Biochemist: What is the target?

Structural biologist: It is the UPF0235 protein XU13_C0005G0058 from an unclassified Candidatus Rokubacteria bacterium, or possibly one domain of it. The site spans a loop near the N-terminus, several strands and a helix near the C-terminus.

Biochemist: The target sequence is: MRGASRADSALLRVRVQPRAGSDEVVGWDGATLRVRVHAAPVDGEANQALLALLARAFRVPRSAVTLVRGSHARHKLVRVEGCSLQTLEARIKAGLL

The starting binder, an antibody Fv, is: VH: EVKLLESGPGLVAPSESLSITCTISGFSLTKNSVSWIRQPPGKGLEWLGVIWSRGGTDFNSLFKSRLSITRDNSKSQVFLEMDSLQTDDTAMYYCAKLGSNSVLDYWGQGTSVTVSS VL: EIVMTQSPKFMSTSIGDRVNITCKATQNIMAQVTWYQQKPGQSPQALIFLASWQQTGVPARFTGSGSGTDFTLTINNVKSEDLADYFCLQLYNTPYTFGSGTKLEIK

Structure prediction before any mutation:
């Protein structure tokens, strides 16, 4: 597949609900991706669970997903390397079906 | 320290070609994309195009037929070429780094190009 | 091509006022809007990215809001140094497109 190699990375607004029953991507609320994580918000466990969940959902390596801002907040800014936002949107949509 | 500096001809005759060099330091062209933007005197900003970190390009459709963007990664230089200049191509020309946060975060000071007979 | 309709084109205001500048996109662009300030004789500088996040070093009085098609830059407690042109830029799809700009003058 000759990919459309344009975007260097995608930047996402994410809203996190910690201490949920499971780790799951809920879906888009406007321009914000809603996610739930089981982990408690202690010693960055919720953040690591979040990034791991997103890597699986986006089908990218864990190392491609980094937290840019909001380490102590439910509203976070996450970067995904090597993918366009449109690609990530499509992958989330496919996973929810 | 991230820097970009444009170097161009200043004055160009109508129907001639424009070549501008953007010399960068403090970041890698293989990891960051560079956009070209221009601003006619007293007017707004026009996005001209981008060269992506992986080497591909995209252009403003109004200019696509007469624009070329290339680079030399080893010299840390990006080049803008524009053909068939007319007087309404008179503008300040900028190169800018497209950051990983999807923002044109660093801009050169610009180089003024005047197209005059 | 995504058109960004920016308004107002010109605004005259007083120090201490609150100013709103808007951009409307012709299609849903999520939150992929950046706001720039261009002071006289200078290159543009980023203020806000991803519609609402402040660039490092930007005063707190500059805020951004909106998603989808409607976006607003708000300048609270305008100061004399805010005399500038302001532009939105969509970075959702190429070709990337600027709004037409807003000239902010201080009375």

How should I read the answers?

Structural biologist: All structures and binding changes here are computational predictions, not observations. Numbering runs sequentially along each chain, without an antibody numbering scheme. Binder residues always carry VH or VL, and unlabelled residues belong to the target. Each candidate is built on and compared with the baseline, the best design so far.

Biochemist: What does VH S33D do, in CDR-H1?

Structural biologist: Predicted binding is about the same, so the baseline stays. VH S33 hydrogen-bonds to the target's D8, whereas the aspartate finds no lasting partner, and the bond from VH S53 to D8 goes too. Two carboxylates plausibly avoid each other, though the contacts don't explain why this costs so little.

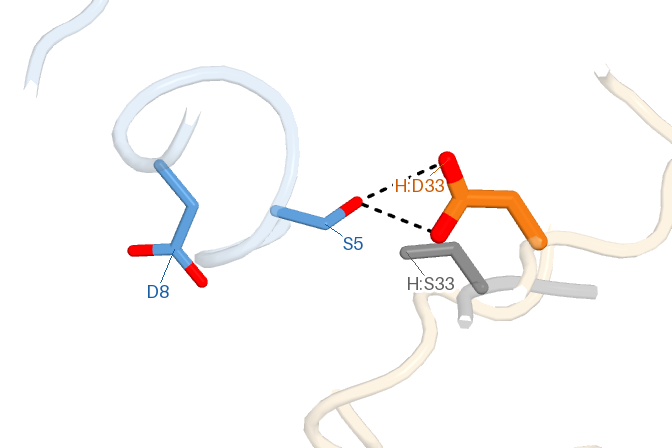
VH S33D near the target's S5 and D8, with the old side chain gray, the new one orange and target residues blue. Here and below, any dashes link polar atoms that lie close in one sampled model; only those that persist from model to model count as bonds in the text.

Biochemist: And the replacement VL S52D, in CDR-L2?

Structural biologist: Predicted affinity is higher. The serine's hydrogen bond to R13 becomes a salt bridge. Adding a complementary charge where a polar contact already exists probably accounts for the gain. This candidate becomes the baseline.

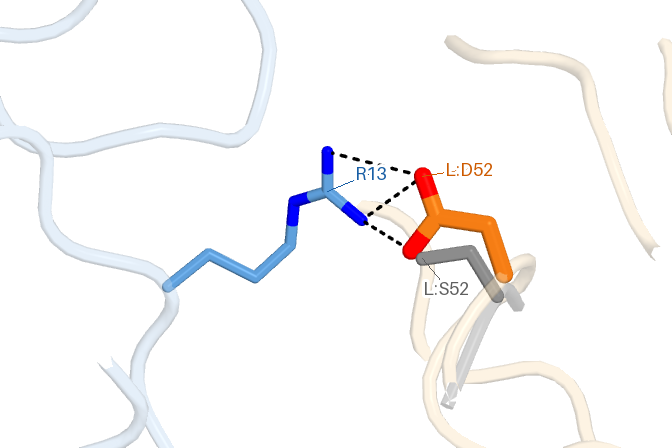
VL S52D beside the target's R13.

Biochemist: What about VH S100L, in CDR-H3?

Structural biologist: Predicted affinity is essentially unchanged, and the serine stays. Both residues bond to S9 through the backbone and rest against R79. Although VH N101 now lies against L11, the larger, greasier leucine finds no new partner of its own.

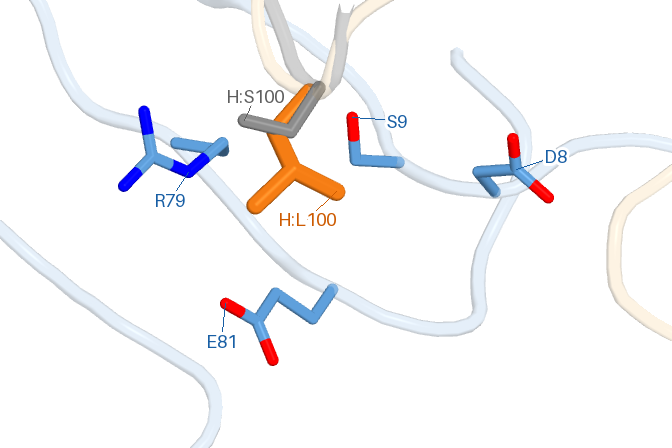
VH S100L with the target's D8, S9, R79 and E81.

Biochemist: Suppose we combine VL F49P in the framework with VL Y96D in CDR-L3.

Structural biologist: That is expected to be a much weaker binder, so neither is kept. VL F49 lies against L11, R69 and L77, while VL Y96 has no consistent target contact. With both replaced, the complex can't be placed reliably. Losing the phenyl ring or introducing a charge near the VH–VL junction could each be responsible.

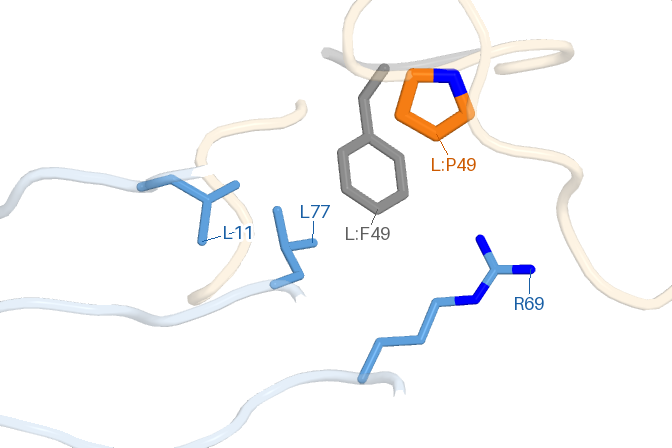
VL F49P with the target's L11, R69 and L77.

Biochemist: How about VL M30H in CDR-L1 with VL N93Q in CDR-L3?

Structural biologist: Predicted binding is far weaker, and the baseline stands. The methionine touches W28, A31 and E89. Histidine gains L85 and a hydrogen bond to E89 but leaves W28, while the glutamine loses the asparagine's faint contact with Q86. Nonpolar contact with W28 may matter, but the two effects can't be separated.

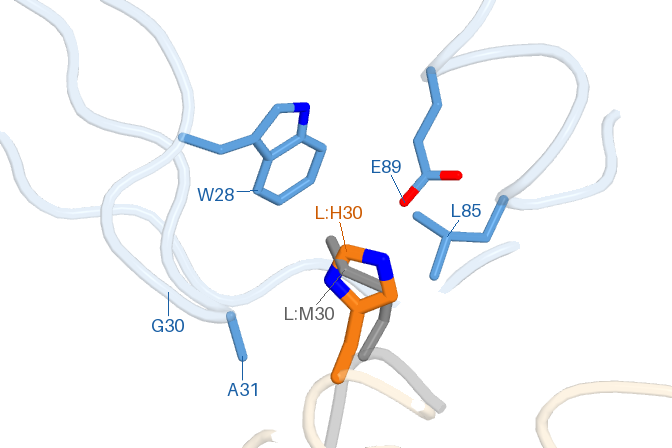
VL M30H among the target's W28, G30, A31, L85 and E89.

Biochemist: What happens with VH N101K, in CDR-H3?

Structural biologist: Predicted affinity is lower, so it is dropped. The asparagine only grazes L11, whereas the lysine brings a positive charge close to R69, and VL F49 loses its contact with that arginine. Charge repulsion is a reasonable inference in this candidate.

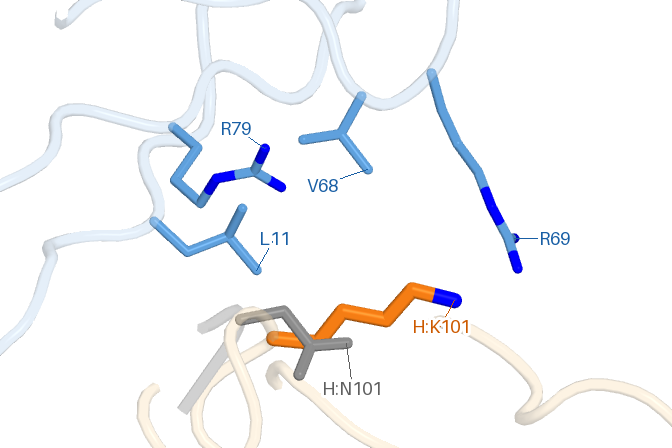
VH N101K with the target's L11, V68, R69 and R79.

Biochemist: And VL M30R together with VL Y92K, in CDR-L3?

Structural biologist: The pair is expected to be a weaker binder and is set aside. Both new residues form salt bridges with E89, and the arginine keeps W28 and A31 while bonding to the G30 backbone. However, the tyrosine's contacts with Q86 vanish, VL F49 leaves R69 and L77, and VL Q54 loses its bond to R69. The new charge pairs apparently don't repay those losses.

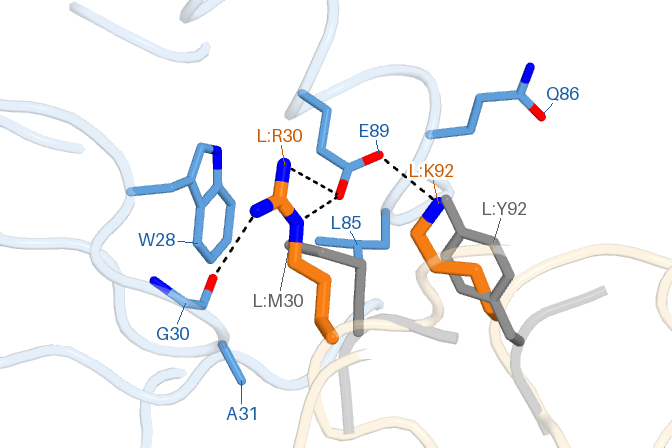
VL M30R and VL Y92K with the target's W28, G30, A31, L85, Q86 and E89.

Biochemist: In CDR-H2, what do VH S53D and VH R54V do together?

Structural biologist: Predicted binding is weaker, so neither goes forward. The valine settles against R6 and A7, where the arginine only brushed nearby residues. But the aspartate gives up the serine's hydrogen bond to D8, and VH S33 loses one too. An acid probably suits D8 poorly, although neither replacement is assessed alone.

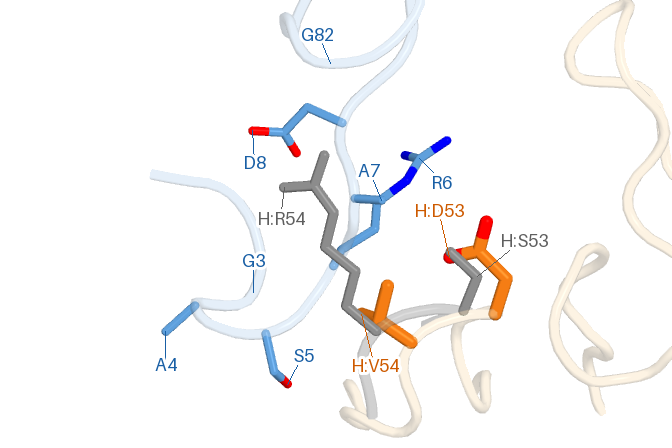
VH S53D and VH R54V with the target's G3 through D8 and G82.

Biochemist: What about VL Y96F?

Structural biologist: There is no real change in predicted affinity, and the tyrosine stays. Neither ring holds a steady contact with the target, so the hydroxyl seems dispensable. A new contact between VL W53 and H75 brings no clear benefit.

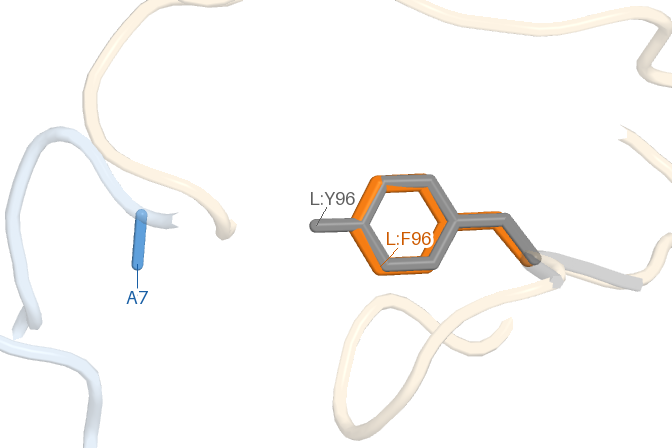
VL Y96F and the target's A7.

Biochemist: And VL Q32Y, in CDR-L1?

Structural biologist: Predicted binding is stronger, making this the new baseline. Like the glutamine, the tyrosine sits against L85, but it also hydrogen-bonds to the L11 backbone. VH S102 gains contact with L11, while VH S100 loses its backbone bond to S9. The long, rigid side chain seems well suited to bridging helix and strand.

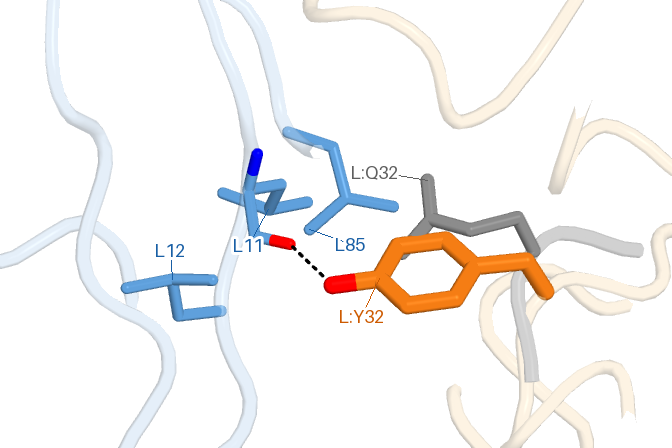
VL Q32Y with the target's L11, L12 and L85.

Biochemist: What does VL F49V do?

Structural biologist: Predicted affinity is much lower, so phenylalanine remains. Valine holds none of the ring's contacts with L11, R69 and L77, and VH S102 comes away from L11. It is hydrophobic but presumably too short to reach this patch. A new salt bridge between VH D58 and R6 doesn't compensate.

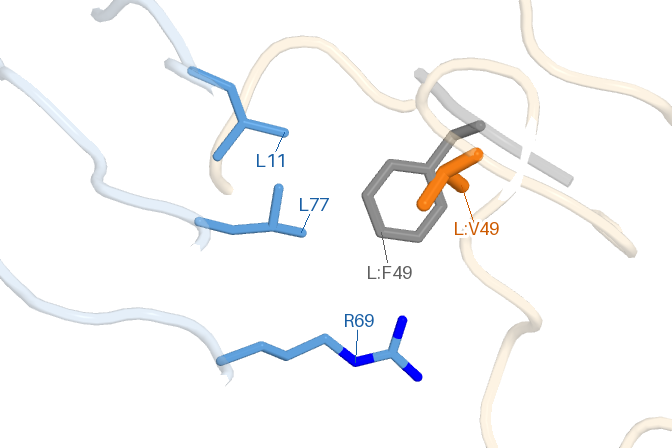
VL F49V with the target's L11, R69 and L77.

Biochemist: How does VH G99V fare, in CDR-H3?

Structural biologist: It is expected to bind about equally well, leaving the baseline as it is. Glycine has no stable contact, and valine just skims R79. VH S100 loses its hydrogen bond to R79 as new packing appears at A10, L77 and L85, perhaps an even trade.

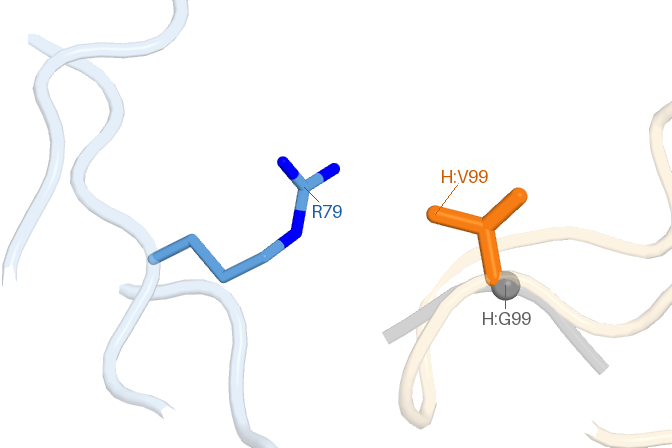
VH G99V near the target's R79.

Biochemist: And VL Q54M, in CDR-L2?

Structural biologist: Predicted binding holds level, and the glutamine stays. Both residues reach R69 through a backbone hydrogen bond, which likely explains why the side chain matters little.

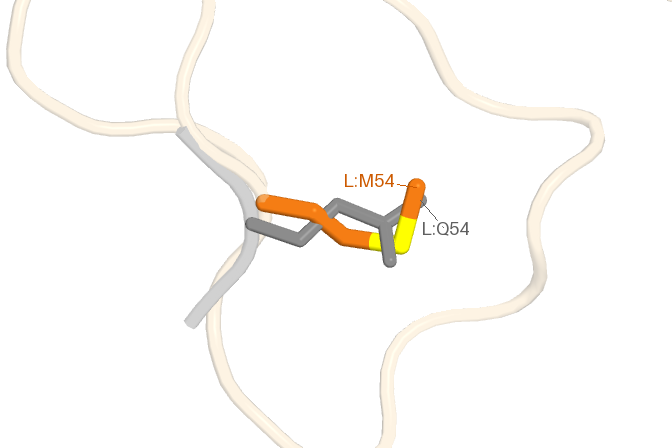
VL Q54M, with no target residue close enough to be drawn.

Biochemist: What if VH G55Y, in CDR-H2, accompanies VH N101K?

Structural biologist: Predicted binding is much weaker, and both are discarded. Neither glycine nor tyrosine engages the target. The lysine lies against L11, where the asparagine only brushed S9, but VH S102 loses L11 and VL L50 loses its backbone bond to R13. Lysine is unfavorable alone on an earlier baseline, so it may contribute; replacing glycine might also strain its loop.

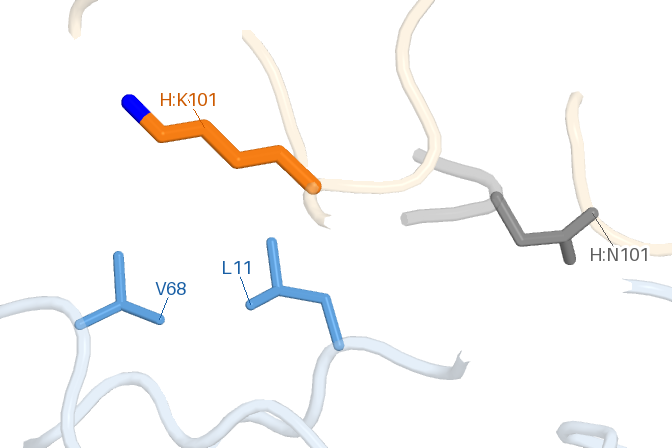
VH N101K with the target's L11 and V68, the old binder overlaid on the new pose.

Biochemist: And VH G56K, in CDR-H2, with VH G99V?

Structural biologist: This is expected to be a stronger binder, and both enter the baseline. Where the glycine hardly reached S5, lysine lies along R6, presumably through its hydrocarbon stem. The valine again just skims R79. VH S53 and VH R54 gain backbone bonds to D8, and VH D58 bonds to the R6 backbone, though VL F49 loses L11. Since the valine alone is neutral, the lysine probably drives the gain, but it may need its partner.

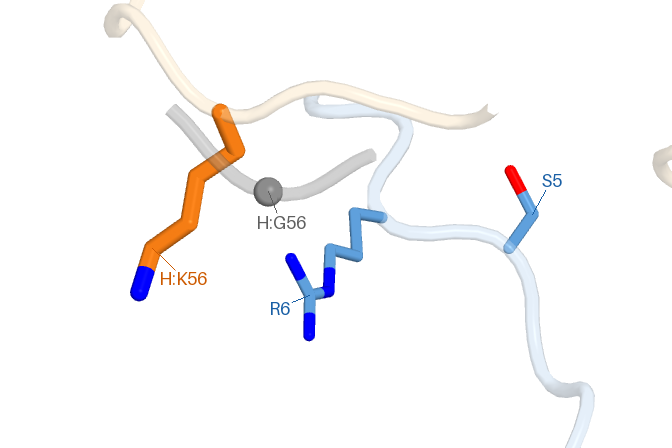
VH G56K beside the target's S5 and R6.

Biochemist: What about VL F49Y?

Structural biologist: Predicted affinity is comparable, so the baseline is retained. Tyrosine keeps the contact with L77 and trades packing against R69 for a hydrogen bond to it. The aromatic ring seems to be what counts, with the hydroxyl tolerated.

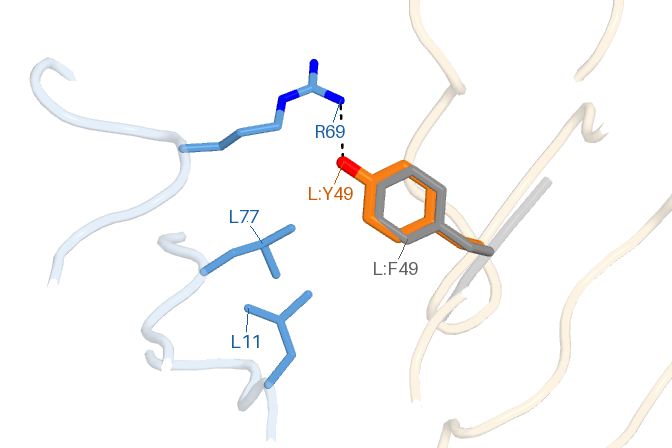
VL F49Y with the target's L11, R69 and L77.

Biochemist: And VL F49R?

Structural biologist: Predicted binding is far weaker, and it is not kept. Arginine loses R69 and L77 and only glances off L11. VH S102 also leaves L11, and VL A31 leaves R13. A flexible, positive side chain is probably a poor substitute for a ring beside leucines and an arginine.

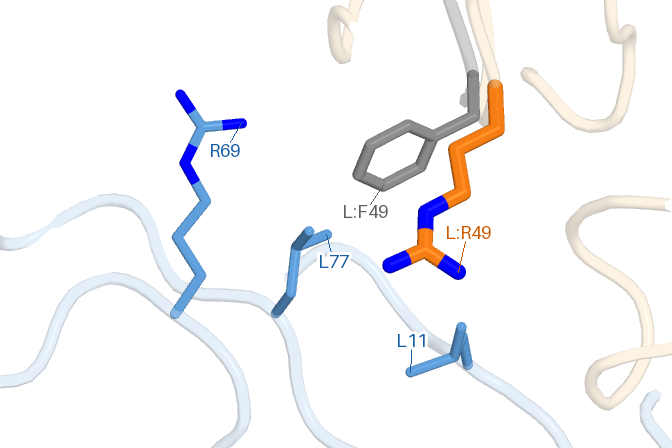
VL F49R with the target's L11, R69 and L77.

Biochemist: What does VL Y32H do?

Structural biologist: Predicted affinity is lower, so tyrosine stays. Histidine still touches L85 but lacks the hydrogen bond to the L11 backbone, and VH N101 loses its own bond there. As glutamine also misses that bond, tyrosine's reach and hydroxyl appear to matter beyond simply having a ring.

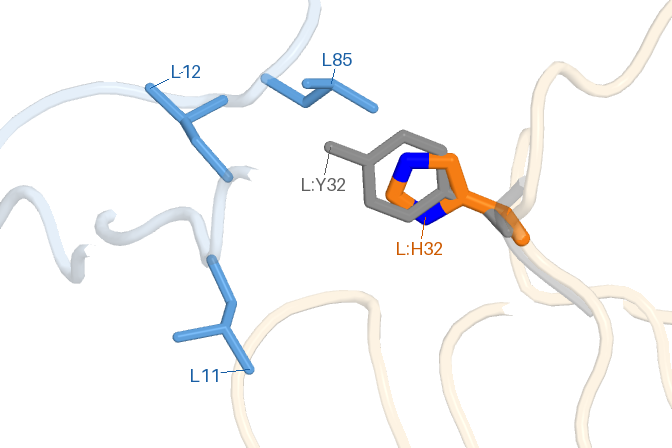
VL Y32H with the target's L11, L12 and L85.

Biochemist: Which design is best overall?

Structural biologist: The one carrying VL S52D, VL Q32Y, VH G56K and VH G99V. Its predicted binding is much stronger than the starting design's, and its interface is modelled with confidence.

Its sequence is: VH: EVKLLESGPGLVAPSESLSITCTISGFSLTKNSVSWIRQPPGKGLEWLGVIWSRGKTDFNSLFKSRLSITRDNSKSQVFLEMDSLQTDDTAMYYCAKLVSNSVLDYWGQGTSVTVSS VL: EIVMTQSPKFMSTSIGDRVNITCKATQNIMAYVTWYQQKPGQSPQALIFLADWQQTGVPARFTGSGSGTDFTLTINNVKSEDLADYFCLQLYNTPYTFGSGTKLEIK

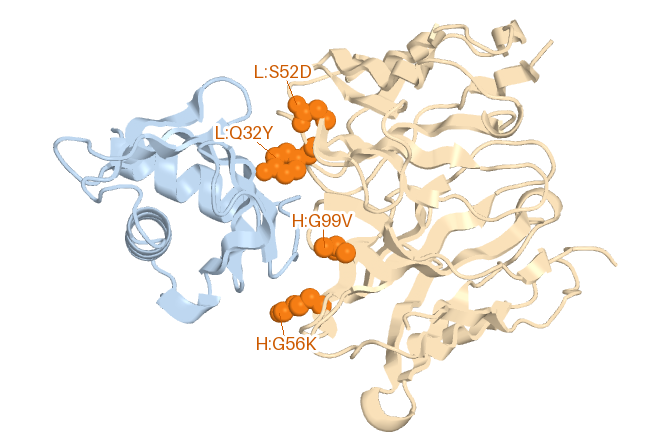
The whole final complex, with the target pale blue, the binder pale orange and side chains that differ from the start as orange spheres.

Biochemist: So what does this target want from a binder?

Structural biologist: On the strands, the predictions favor an aspartate at VL 52 facing R13, and phenylalanine or tyrosine at VL 49 against R69 and L77, supported by VL L50 and VL W53. They favor tyrosine at VL 32, linking L85 to the L11 backbone. VL M30 against W28 and VL Y92 against the helix seem worth keeping, although they are replaced only in pairs. At the N-terminal loop, the preferred arrangement has VH W52 and VH K56 against R6, with hydrogen bonds from CDR-H2 to D8, and the lysine accompanied by VH V99.

The predictions argue against valine or arginine at VL 49, histidine at VL 32 and lysine at VH 101. Acids facing D8 bring no predicted benefit, and neither do salt bridges to E89 that come at the expense of existing contacts.